The target is a helix-turn-helix domain-containing protein from Rhodobacterales.

Target sequence: MADIFESNRTYLLGDPELEVLGSREKLAQWRHRNVGPAFIRIGRRIAYHGADLNAWLNARRIDPSNEAA

Starting nanobody, numbered sequentially along the chain: QVQLVESGGGVVQPGRSLRLSCAASGFTFSEATMGWYRQAPGKQRELVAYITARTGATRYADSVKGRFTISRDNSKNTMYLQMNSLKPEDTAVYYCARFEIGDYYKIYWGQGTQVTVSS

Predicted starting complex, target first:
């Protein structure tokens, strides 16, 4: 049950670990479309809490075994 | 079709090393975040480590930090896990994983390779 992100960690936009979600451009498109993980605006910077990232991923998770058994 | 084939498992004494390999096919390996999970008998499958595609960022479970090193060779479509200073609690089936994150989040699994650390 290990989460992809550290739940107690705040990730700044540009942190290399955020590539797990996709490119910086993809993250920006999600924010523009209001469909991505929750984010925090700190001045001009964007941050993500690990718990919010993990929750967003888990809500979208599809187990490949759901298709067959 | 995504295929992930692990190799390199075995029975070793505590303190020894093993190197696992995961041969991947059926997707663009160089664009995928890859990871290793493990599952001990009677326990849930847990993340051991992952490595991102372009930035090469890594994350390790606390229990393996400093002992395990994940790496990838995009030219060979292969991911590795170097496991040093092995302990009995590292005994588990180790699975290669490919993360697919888009409209949905899917994890593709290999069949697993057994690692047993016993004196």
């Amino acid at each position: 049950m290990a989460d992809i992100f550290e739940s107690n960690r705040t990730y700044l936009l540009g942190d290399p670990e955020l590539e797990v979600l996709g490119s910086r451009e993809k993250l920006a498109q999600w924010r523009h479309r209001n469909v991505g993980p929750a984010f925090i605006r700190i001045g001009r910077r964007i941050a993500y809490h690990g718990a919010d990232l993990n929750a967003w991923l888990n809500a979208r998770r599809i187990d490949p075994s759901n298709e067959a058994a | 079709q995504v295929q992930l084939v692990e190799s390199g498992g075995g029975v070793v004494q505590p303190g020894r090393s093993l190197r696992l390999s995961c041969a991947a096919s059926g997707f663009t390996f160089s664009e995928a975040t890859m990871g290793w999970y493990r599952q001990a008998p009677g326990k849930q499958r847990e993340l051991v480590a992952y490595i991102t595609a372009r930035t090469g960022a890594t994350r390790y479970a606390d229990s393996v930090k400093g002992r395990f090193t994940i790496s990838r060779d995009n030219s060979k479509n292969t991911m590795y896990l170097q496991m040093n200073s092995l302990k009995p609690e590292d005994t588990a089936v180790y699975y290669c994983a490919r993360f697919e994150i888009g409209d949905y989040y899917k994890i593709y699994w290999g069949q697993g390779t057994q690692v047993t650390v016993s004196s």

All structures and effects described here are computed predictions, and none rests on a binding measurement.

## Mutant Y50N

The model suggests that Y50N leaves affinity for the target about where it was. In the binder's CDR2, Y50 hydrogen-bonds to the backbone of target I4 and lies against I4 and V20. Asparagine only grazes I4, and binder T55 stops packing against target E19. Binder T33 gains a contact with target V20, which may offset these losses. The starting design is kept.

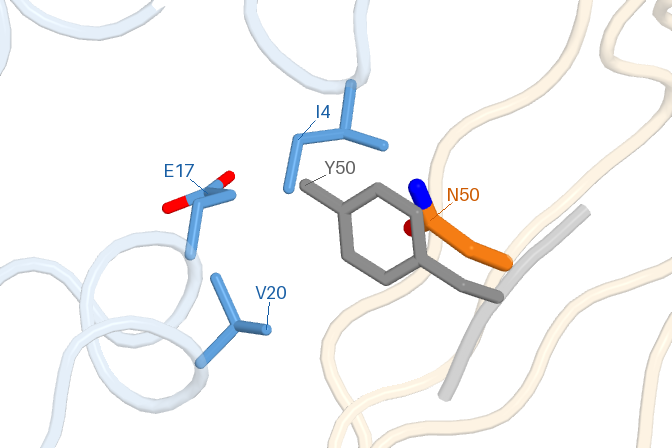
Y50N beside target I4, E17 and V20, with the old side chain in gray, the new one in orange and target residues in blue. In every panel, a dashed line is a polar contact in that particular model; the description keeps to bonds found in a majority of the models.

## Mutant R54Y

Once R54Y is introduced, the nanobody is predicted to bind neither more tightly nor more weakly. Tyrosine gives up this CDR2 position's salt bridge to target E19, but still rests against that glutamate and hydrogen-bonds to it through the backbone. The charge therefore appears dispensable. The mutation is not carried forward.

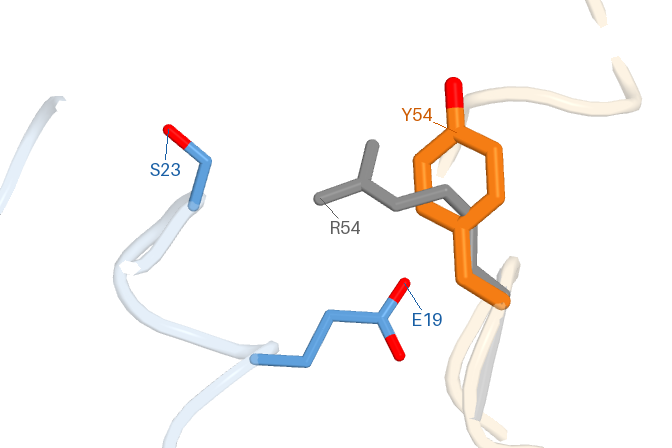
R54Y with target E19 and S23.

## Mutant R59L

Set against the best design so far, R59L is inferior in predicted binding. R59 of CDR2 hydrogen-bonds to the backbone of target D3 and I4 and leans on I4 and E6. Leucine cannot make such side-chain bonds, a plausible cause of the decline, but the mutant cannot be placed reliably enough to describe its contacts. Arginine stays.

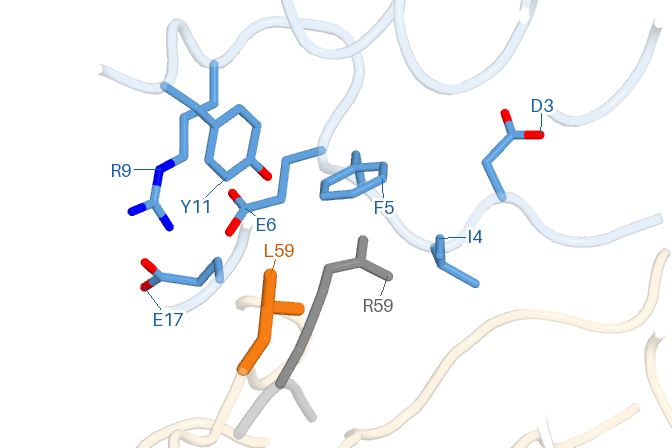
R59L with target D3, I4, F5, E6 and nearby residues.

## Mutant I107E

I107E brings essentially no change in predicted binding. In CDR3, I107 lies against target R61, and glutamate replaces that contact with a salt bridge to the same arginine. The two ways of engaging R61 seem to be of similar value, perhaps because the ion pair must pay for shedding water. Isoleucine is retained.

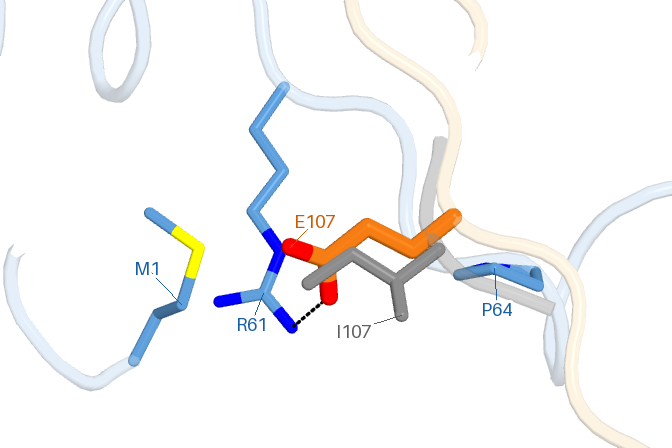
I107E with target M1, R61 and P64.

## Mutant T52S

For the binder carrying T52S, modelled association is on par with the best design so far. Serine preserves the hydrogen bond from this CDR2 position to target E19 but, lacking threonine's methyl group, loses the packing. Binder T33, L47 and R59 gain contacts with target V20, I4 and F5, respectively, while binder Y50 parts from V20 and binder T55 loses its hydrogen bond to the target P16 backbone. These shifts may roughly cancel, and T52 is kept.

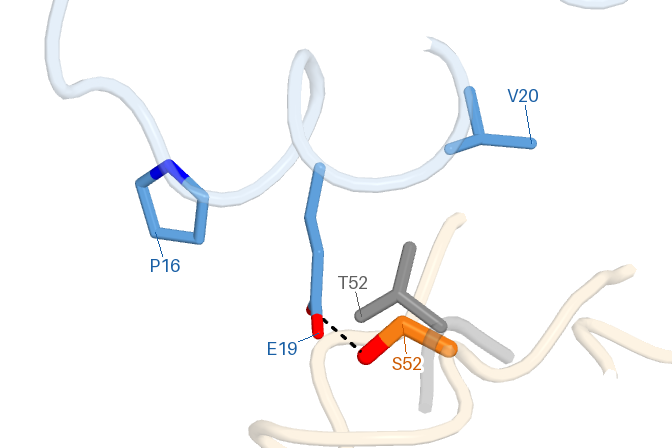
T52S with target P16, E19 and V20.

## Mutant G56L

According to the model, G56L leaves affinity higher than before. Glycine and leucine at this CDR2 position both make only marginal contact with target E19, so the contacts do not explain the gain. One possibility is that replacing a flexible glycine steadies the loop. The G56L mutant becomes the best design so far.

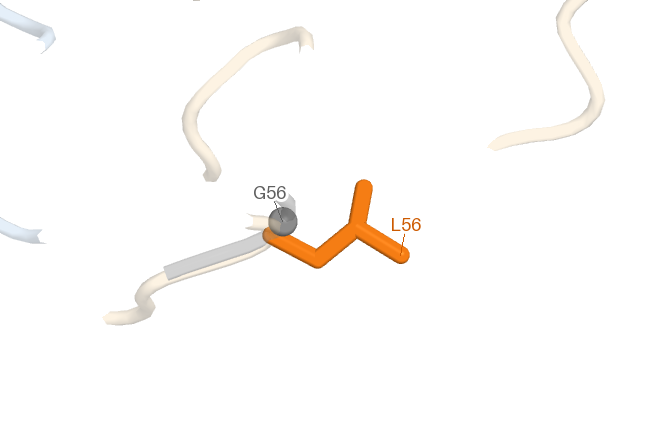
G56L, with no target residue close enough to be drawn.

## Mutant K106Y

With K106Y added to the G56L design, binding is expected to be neither tighter nor weaker. In this background K106 of CDR3 rests on target I62, and tyrosine does the same. An aromatic ring apparently serves as well as the aliphatic stem of lysine. The mutation is not adopted.

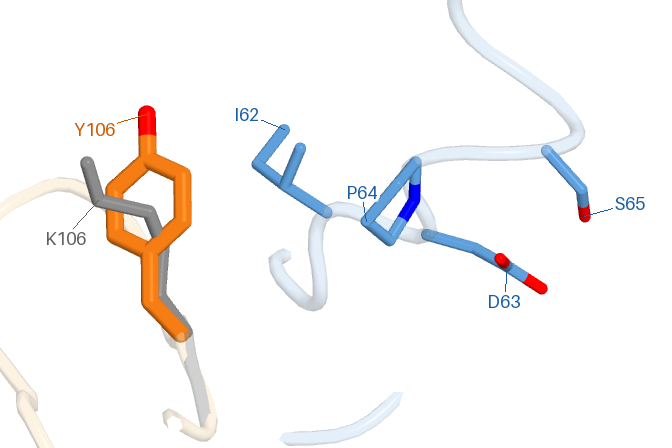
K106Y with target I62, D63, P64 and S65.

## Mutant R54K

Compared with the best design so far, R54K is practically indistinguishable in computed binding. Lysine keeps both the backbone hydrogen bond and the packing with target E19, although binder G102 and D103 lose their backbone hydrogen bonds to target R60. As with tyrosine, the result suggests that position 54 acts largely through its main chain. R54 remains.

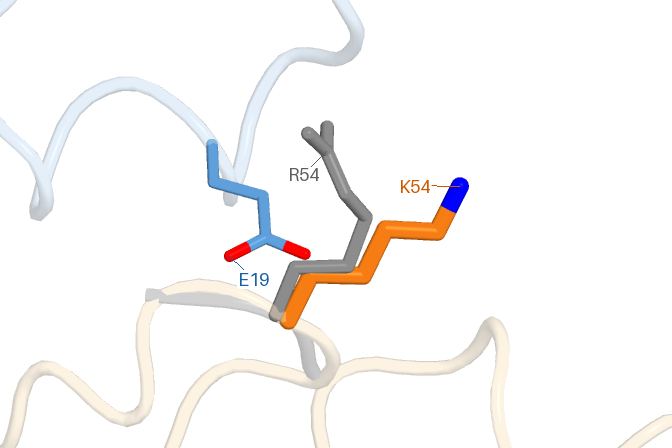
R54K with target E19.

## Mutant I101F

I101F gives a worse predicted binder. I101 of CDR3 sits among the hydrophobic target residues V20, L21 and L57, while its backbone hydrogen-bonds to target K26. Phenylalanine retains V20 and L57 but loses L21 and the hydrogen bond, and binder T52 no longer packs against target E19. The ring is probably too bulky to let the loop seat properly, and the mutation is discarded.

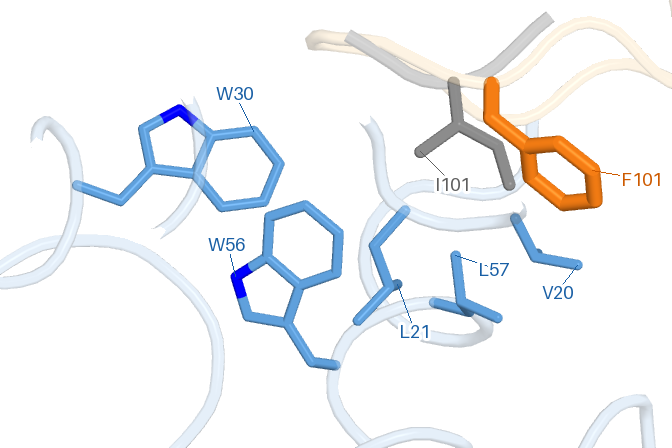
I101F with target V20, L21, W30, W56 and L57.

## Mutant Y108I

With Y108I, predicted association is level with that of the best design so far. Y108 of CDR3 only brushes target P64, and isoleucine finds no lasting partner. Binder R59 also loses its contact with target E6, and binder G102 and D103 their backbone hydrogen bonds to target R60, so these interactions seem to contribute little. Tyrosine is kept.

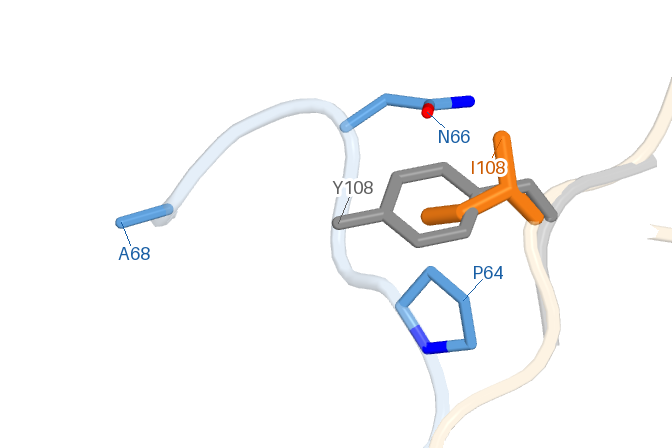
Y108I with target P64, N66 and A68.

## Mutant I101V

The model indicates that I101V raises affinity for the target. Valine, one carbon smaller than isoleucine, keeps the contacts with target L21 and L57 and the backbone hydrogen bond to K26, and exchanges target V20 for W56. A compact branched side chain appears to fit this hydrophobic patch more comfortably. G56L+I101V is now the best design so far.

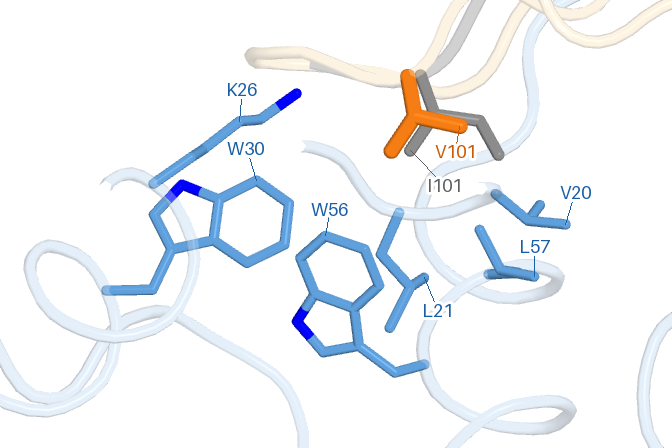
I101V with target V20, L21, K26, W30, W56 and L57.

## Mutant V101T

Once V101T is introduced, the nanobody is predicted to become a weaker binder. Threonine resembles valine in shape but has a hydroxyl in place of one methyl. It still touches target L21 and hydrogen-bonds to its backbone, yet loses target W56, L57 and the bond to K26. Elsewhere, binder L47 gains a contact with target I4. The patch seems to need nonpolar character as well as small size, and valine stays.

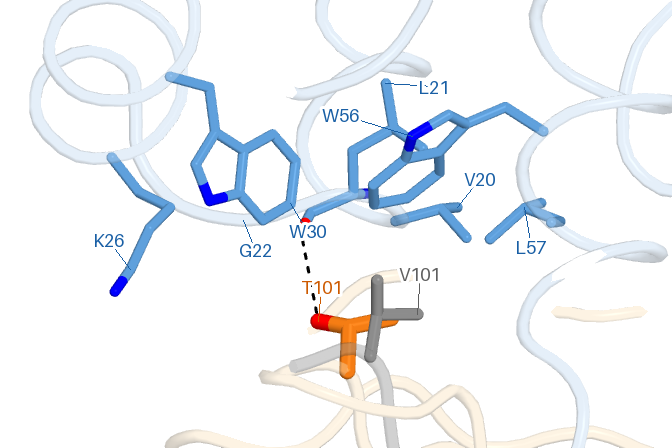
V101T with target L21, K26, W56, L57 and their neighbors.

## Mutant Y105F

Set against the best design so far, Y105F shows superior predicted binding. Both rings at this CDR3 position lie against target L57 and R61, and both residues form main-chain hydrogen bonds with the backbone of target R60 and I62. Phenylalanine trades packing against target R60 for I4, while binder R59 loses its hydrogen bond to the I4 backbone. Removing the hydroxyl may suit the ring better to its nonpolar neighbors. G56L+I101V+Y105F is carried forward.

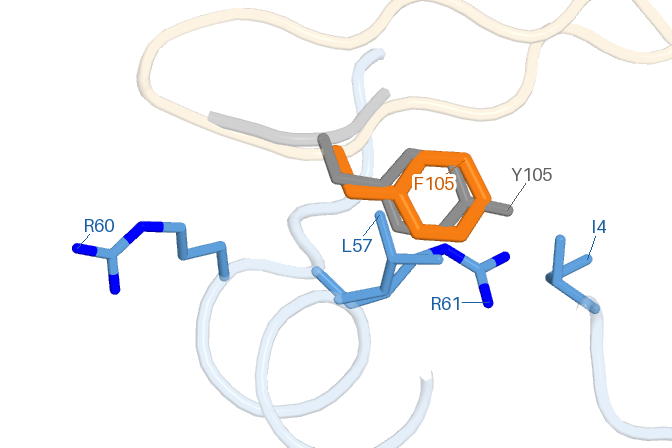
Y105F with target I4, L57, R60 and R61.

## Mutant K106R

K106R makes no appreciable difference to modelled binding. In the current design, binder K106 contacts target I62 and P64 and forms a salt bridge with E67. Arginine keeps the first two contacts without the salt bridge, which implies that the ion pair adds little. Lysine is retained.

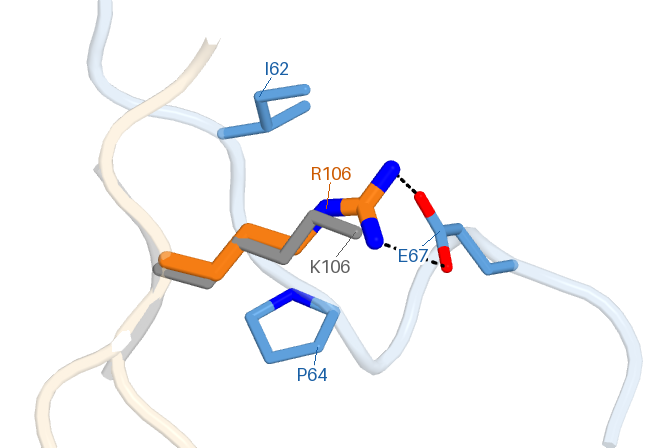
K106R with target I62, P64 and E67.

## Mutant I107A

For the binder carrying I107A, association is predicted to be disfavored relative to the best design so far. Alanine loses isoleucine's contact with target R61 and only skims target I62 and P64. Since glutamate is tolerated in the starting background, the likely requirement is a side chain long enough to engage R61, whether by packing or by charge. I107 is kept.

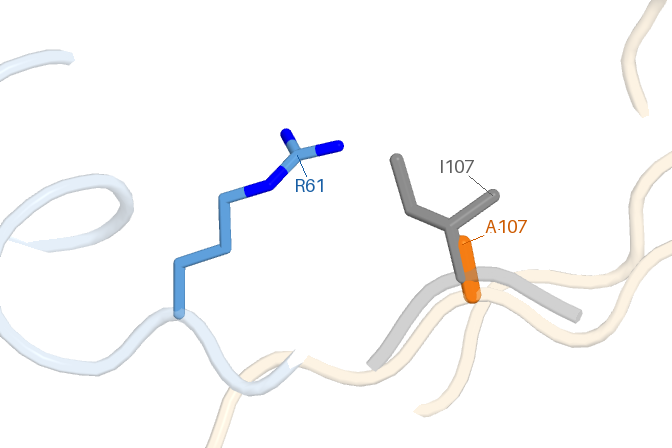
I107A with target R61.

## Mutant R59I

The model suggests that R59I leaves affinity lower than before. Binder R59 here hydrogen-bonds to the backbone of target D3 and lies along I4 and E6, whereas isoleucine contacts only target E17. Together with R59L, this suggests that a shorter, purely hydrophobic side chain cannot hold the target's N-terminal segment as arginine does. The mutation is rejected.

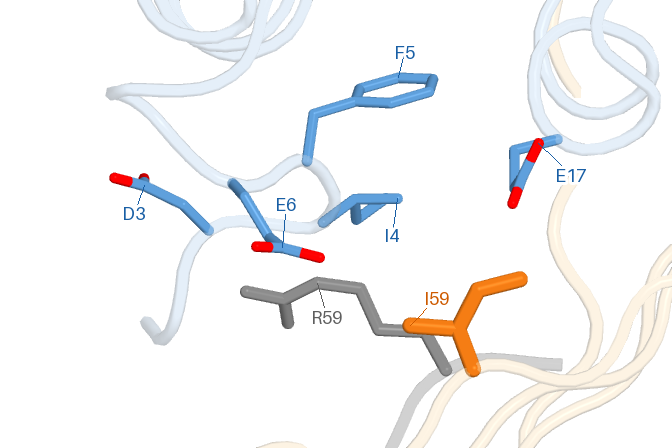
R59I with target D3, I4, F5, E6 and E17.

## The final design and the target's preferences

The best design overall is G56L+I101V+Y105F. It is predicted to bind far better than the starting nanobody, and its interface is modelled with confidence.

Final sequence: QVQLVESGGGVVQPGRSLRLSCAASGFTFSEATMGWYRQAPGKQRELVAYITARTLATRYADSVKGRFTISRDNSKNTMYLQMNSLKPEDTAVYYCARFEVGDYFKIYWGQGTQVTVSS

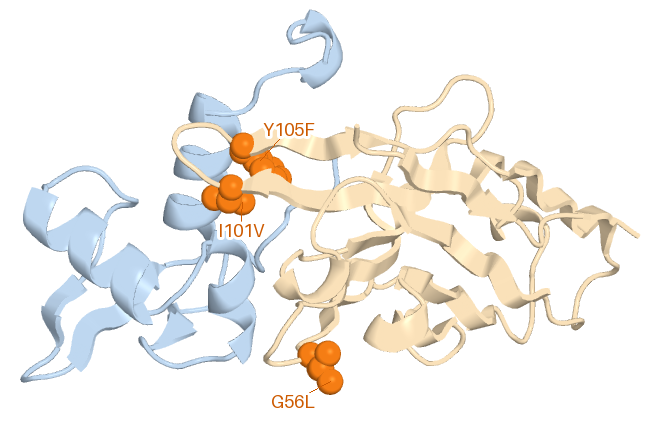
The final complex, with the target in pale blue, the binder in pale orange and the side chains of G56L+I101V+Y105F as orange spheres.

In CDR3, the predictions favor closely fitted nonpolar side chains. Position 101 does best with valine against target L21, W56 and L57, and position 105 with phenylalanine against target I4, L57 and R61, its backbone paired with R60 and I62. Position 107 calls for a side chain that reaches target R61.

In CDR2, the modelled interface is more polar. Binder T52, R54 and T55 hydrogen-bond to target E19, and arginine is favored at position 59, where it bonds to the target's N-terminal backbone. Leucine is preferred to glycine at position 56, for reasons the contacts leave open.

Binder positions 50, 52, 54, 106 and 108 tolerate the mutations tried, and the salt bridges to target E19 and E67 appear optional. The predictions argue against a bulky ring or a polar side chain at position 101, truncation to alanine at 107, and an aliphatic replacement for R59.